# Tuning a minibinder against a ParE-like toxin

The starting design is a 90-residue minibinder with three helices. It lays its second helix across a largely hydrophobic patch of the target, a ParE-like toxin domain from Actinomycetota, with the first helix alongside and the third touching at the edge.

Target: MEYQLKFHPAAAKDLFKLAKNSKALGQIIIDNHLPKIVGDPLNAGRRKKGDLSHIFGYNFNYQRVSYRILYQVENDTVRIIALGVHDVAYKKAKKRREQ

Starting binder: DEYRRYKRQIEEHLAEQRERLRQLADRYRESGGEDGELYEALVSLIRSLSVWFVVLRFASEAAGDDEDELEEIKEDIVEAKEYVEELLRQ

Predicted starting complex, target first:
Amino acid sequence: MEYQLKFHPAAAKDLFKLAKNSKALGQIIIDNHLPKIVGDPLNAGRRKKGDLSHIFGYNFNYQRVSYRILYQVENDTVRIIALGVHDVAYKKAKKRREQ
Amino acid sequence: DEYRRYKRQIEEHLAEQRERLRQLADRYRESGGEDGELYEALVSLIRSLSVWFVVLRFASEAAGDDEDELEEIKEDIVEAKEYVEELLRQ
């Protein structure tokens, strides 16, 4: 099943800011991590519970910092809603999930 | 502006990754289609190119550019994808 990738506008800005601060980080997110999510979104990340019950969280480490990519899966679409360091990404997702 | 610089960085990287795809495809063809690691690398790289194009569209829109200007890049990616998919079918 081929999934389409979409970004919440604020998540696209999240990615831009990460890439602006670190070109290498921006590249590995797009080269490696987002493709893993798009290729198998139901298994690449973990479904969240509670407030974020329709949200998946994908985790990775880069230079000893833990990053998260939070996304929704609807039909054939993966929608990225937040990217950032651990707690920041989670708080952003809570705000953006209904937007 | 910052978004136009970002767009140009993405375009440059996309060109580099398309060249890398061609090199991997050549190696896979030379292997006679018997290299499972090259197979997986080709699948992964094709998906990565698709993701890069989505991000390019966002950067281009944020820079105020018309989506139509990306048509040639889109066509190049589709052509590369179709070539590799045919190669993987043997």

Every structure and outcome here is computed, with nothing measured at the bench. Each trial makes substitutions in the template, the best binder so far, and is compared with it.

## Trial 1: W52Y

Is the binder predicted to bind better with W52Y?

Result: No, much worse. In helix 2, W52 rests against target Q27, I30 and D31 and hydrogen-bonds to D31. Tyrosine keeps that bond but lets go of Q27, while binder S48 packs less against D31. These modest changes do not fully explain so large a drop.

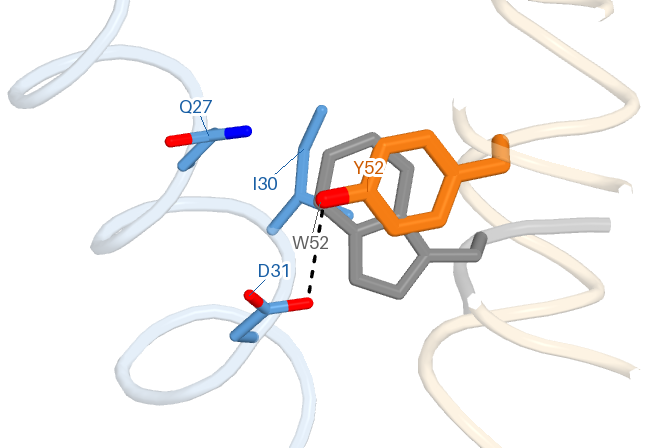
W52Y near target Q27, I30 and D31, with the old side chain gray, the new one orange and target residues blue. The close-ups each come from a single predicted structure, whose polar contacts are dashed; only those that persist from model to model count as bonds in the text.

## Trial 2: Y6M

Does Y6M improve predicted recognition of the target?

Result: No, recognition worsens. Y6, in helix 1, covers target F16 and A19, whereas methionine reaches only F16. Helix 2 gains contact with F16, but that apparently cannot replace the broad aromatic ring.

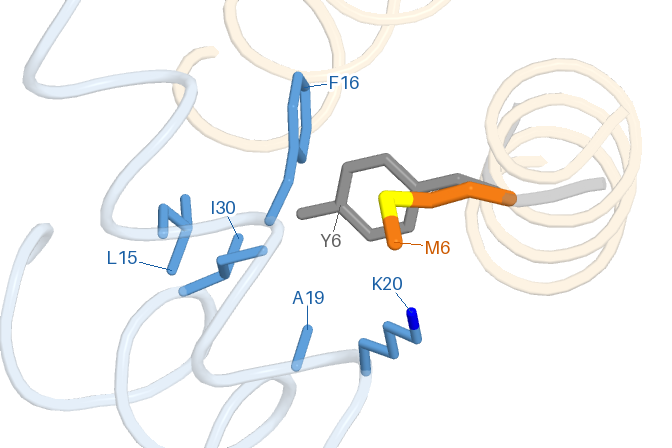
Y6M beside target F16 and A19.

## Trial 3: S48D

What does S48D do to predicted binding strength?

Result: It decreases sharply. S48, in helix 2, sits against target D31 and hydrogen-bonds to it. With aspartate, the binder has no reliable modelled placement, plausibly because the two negative charges repel.

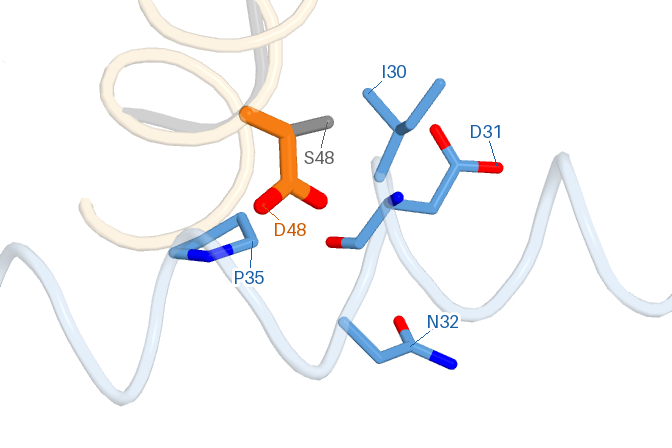
S48D overlaid on the template's pose, near target D31 and P35.

## Trial 4: K81I

Should we expect better binding with K81I?

Result: No, worse. K81 reaches from helix 3 to form a salt bridge with the target's E2. Isoleucine makes no lasting contact, so losing the charge pair is the likely cost.

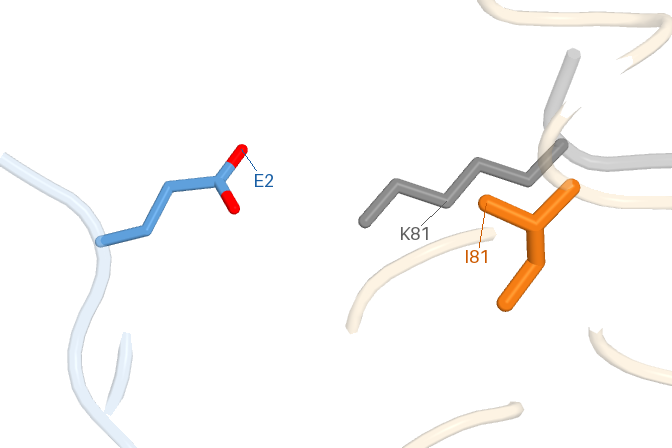
K81I and the target's E2.

## Trial 5: V55I

Does V55I confer improved recognition in the model?

Result: No, recognition worsens greatly. V55, in helix 2, nestles among target F7, L15 and I30. Isoleucine keeps these and adds F16, but binder V54 loses target L5 and binder E2 comes off F16. The extra methylene may overfill a snug site and shift its neighbours.

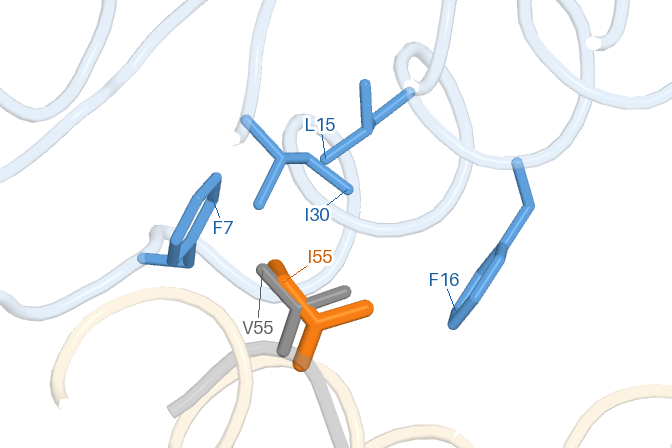
V55I among target F7, L15, F16 and I30.

## Trial 6: E2I

How does E2I affect computed binding strength?

Result: It decreases. The binder's E2, at the start of helix 1, lies against target F16 and forms a salt bridge with K20. Isoleucine holds neither, suggesting that a short, branched hydrophobe suits this spot poorly.

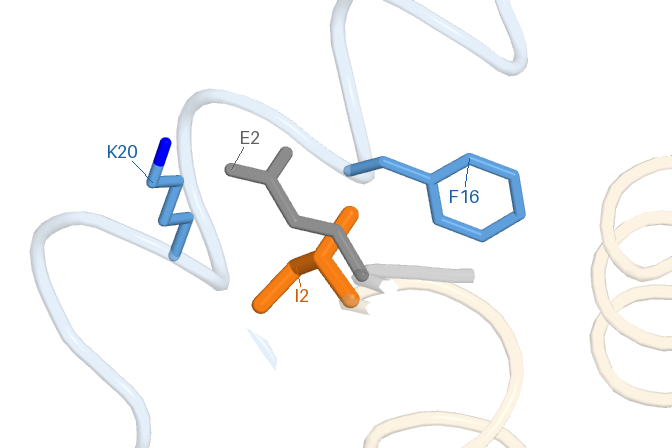
E2I near target F16 and K20.

## Trial 7: E2L

Is binding predicted to be better with E2L?

Result: No, worse. Leucine touches target K20 but cannot pair with its charge, and the F16 contact goes. Binder E85 also ends up near the like-charged target E2. Both replacements at position 2 remove the salt bridge, which probably explains their shared outcome.

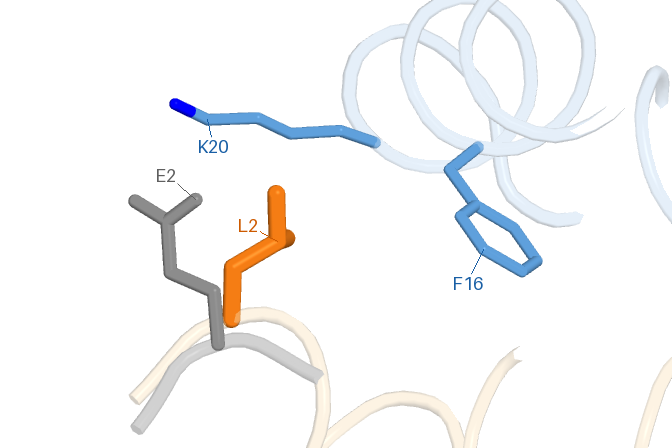
E2L near target F16 and K20.

## Trial 8: F58Q

Does F58Q improve modelled recognition?

Result: Yes, recognition improves. F58, in helix 2, touches target A12, while glutamine lies against F7 instead. A slimmer, polar side chain may fit this edge of the patch more comfortably. F58Q joins the template.

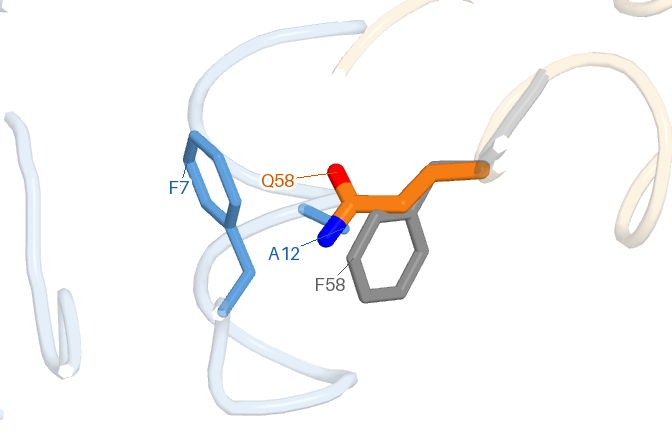
F58Q beside target F7 and A12.

## Trial 9: H13R and S44H

What is the predicted impact of H13R with S44H?

Result: Binding strength increases. In helix 1, arginine replaces the H13 hydrogen bond to target D31 with a salt bridge. In helix 2, S44 has no stable partner, but histidine hydrogen-bonds to the D31 backbone and leans on target N32 and P35. Either substitution could be responsible, and both enter the template.

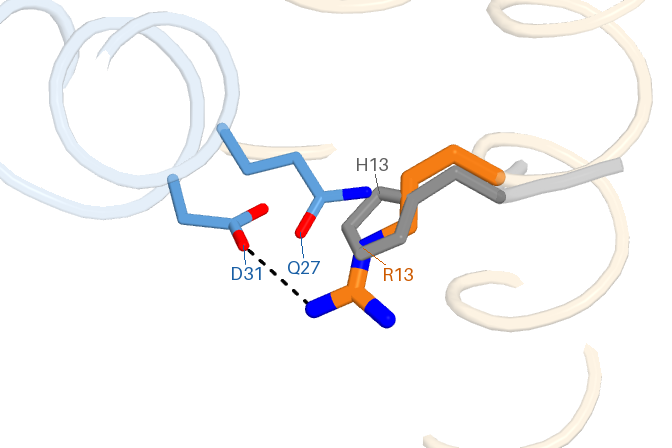
H13R near target Q27 and D31.

## Trial 10: V54W

Does the model predict better binding with V54W?

Result: No, much worse. V54, in helix 2, meets the target's strand residues L5 and F7. Tryptophan leaves F7 and spreads over Q4, L5 and V38, while binder H44 loses target P35. The ring seems too bulky to let the helix sit as before.

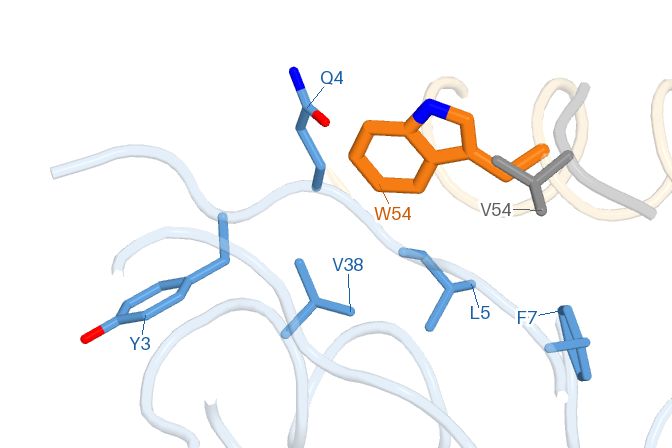
V54W near target Q4, L5, F7 and V38.

## Trial 11: R13M and V54I

Do R13M and V54I together improve predicted recognition?

Result: No, recognition is essentially unaffected. Methionine gives up the salt bridge to target D31 and settles against K23 and Q27, while binder R20 picks up D31, perhaps compensating. I54 touches target L5 and F7 just as valine does. The individual effects cannot be separated, and neither substitution is kept.

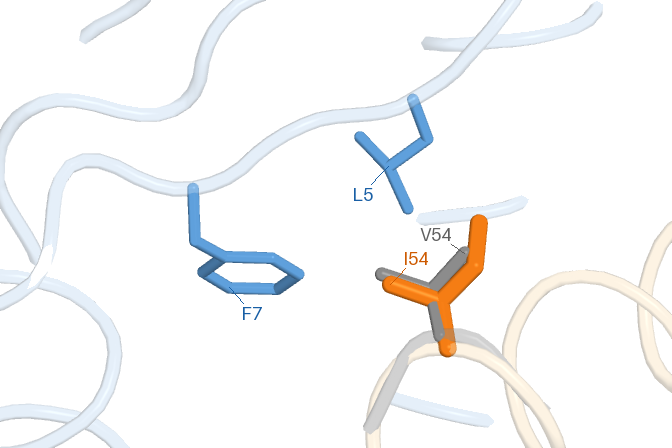
V54I against target L5 and F7.

## Trial 12: W52R

How does predicted binding strength respond to W52R?

Result: It increases. Arginine retains the contact with target I30 and swaps tryptophan's hydrogen bond to D31 for a salt bridge. Like tyrosine in trial 1, it loses Q27, so its positive charge is the likelier reason it fares differently. Binder Q9 also reaches target K23. W52R joins the template.

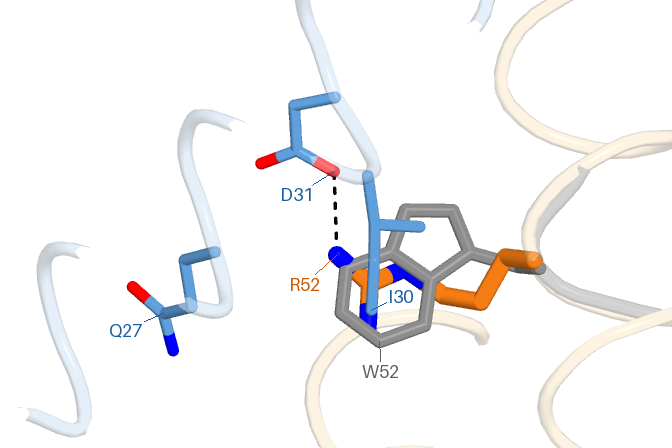
W52R near target Q27, I30 and D31.

## Trial 13: S48A

Is the binder expected to bind better with S48A?

Result: No, about the same. Serine now hydrogen-bonds to the backbone of target D31. Alanine loses that bond but fits against D31 and P35. Together with trial 3, this suggests that being small and uncharged matters more than the hydroxyl. The template keeps serine.

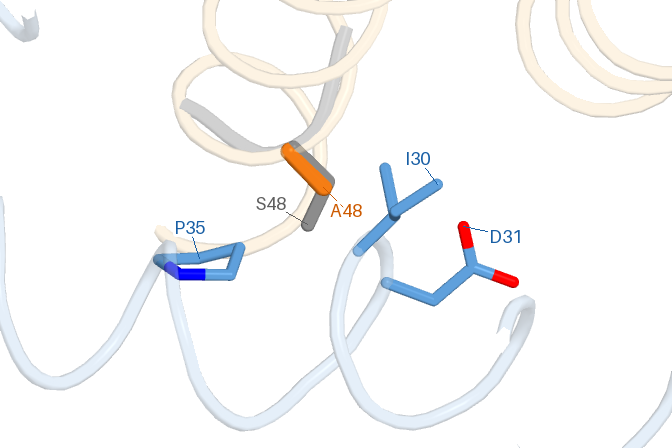
S48A beside target D31 and P35.

## Trial 14: Q58E

Does Q58E confer improved computed recognition?

Result: No, recognition hardly changes. Glutamate keeps glutamine's contact with target F7 and adds A12. The two have similar shapes, and charge seems to matter little here. Q58 stays.

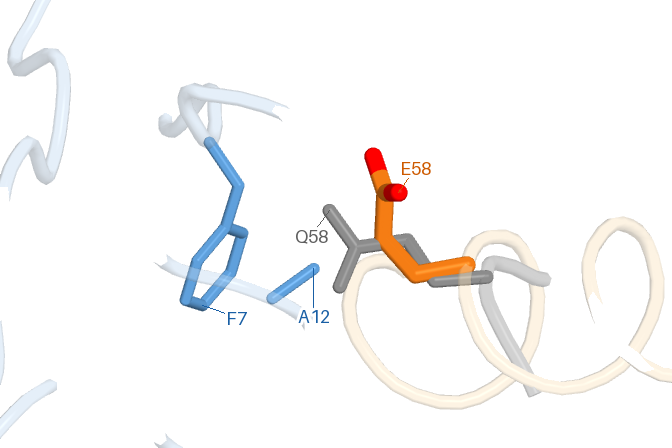
Q58E beside target F7 and A12.

## Trial 15: R52Y

What effect is R52Y predicted to have on binding strength?

Result: It falls steeply. Arginine lies against target I30 and pairs with D31, but with tyrosine the model finds no convincing arrangement of the complex. Losing the charge probably contributes, though tyrosine also trailed neutral tryptophan, so its shape may be a poor fit too.

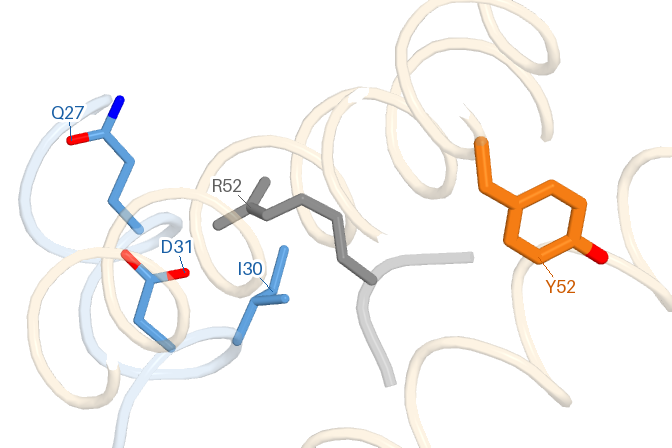
R52Y overlaid on the template's pose, near target I30 and D31.

## Trial 16: E72A and E79A

Is predicted binding better with E72A and E79A?

Result: No, about the same. These helix 3 positions have no persistent target contact as either glutamate or alanine, which probably explains the indifference. Neither substitution is carried forward.

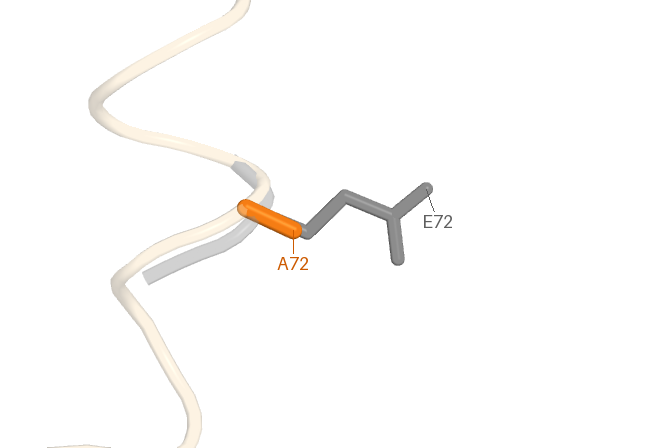
E72A, with no target residue close enough to show.

## Trial 17: V54A

Does V54A improve recognition in the prediction?

Result: No, recognition worsens. Alanine still touches target L5 but falls short of F7. Elsewhere, binder Q9 loses target K23 and binder H44 loses N32. With tryptophan apparently too large and alanine too small, position 54 seems to need a medium-sized hydrophobe.

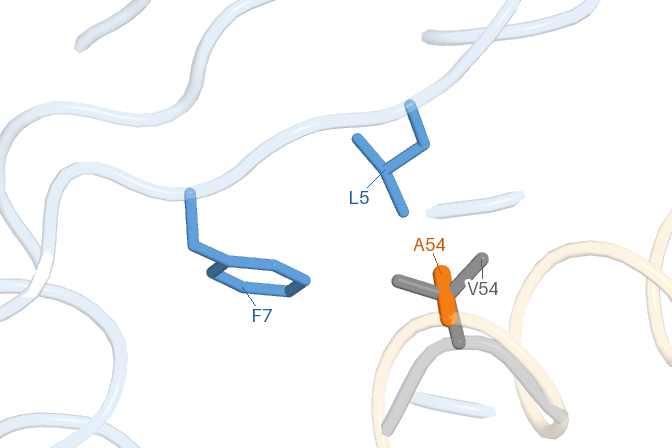
V54A near target L5 and F7.

## What this target wants

The best design is the template from trial 12, carrying H13R, S44H, W52R and F58Q. It is predicted to bind far better than the start, with a confidently modelled interface.

Final binder: DEYRRYKRQIEERLAEQRERLRQLADRYRESGGEDGELYEALVHLIRSLSVRFVVLRQASEAAGDDEDELEEIKEDIVEAKEYVEELLRQ

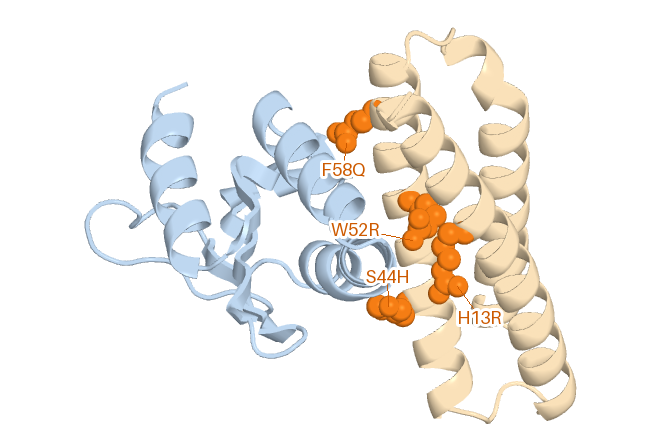
The final complex, with the target pale blue, the binder pale orange and side chains that differ from the start as orange spheres.

The predictions favor a closely fitted hydrophobic centre on helix 2. Binder V51, V54 and V55 cover target L5, F7, L15, I30, L34 and P35. Valine suits positions 54 and 55, and isoleucine at 54 looks tolerable, though it was tried only alongside R13M. At the edges, they favor tyrosine at 6, over target F16 and A19, and glutamine or glutamate at 58, beside F7.

Around target D31, they favor positive charge and hydrogen-bond donors: arginine at 52, and R13 with H44 as a pair. Position 48 suits a small, neutral residue. The outer salt bridges, binder E2 to target K20 and binder K81 to target E2, are also worth keeping.

The predictions argue against aspartate at 48, tyrosine at 52, tryptophan or alanine at 54, isoleucine at 55, methionine at 6, and hydrophobic replacements for those outer charges.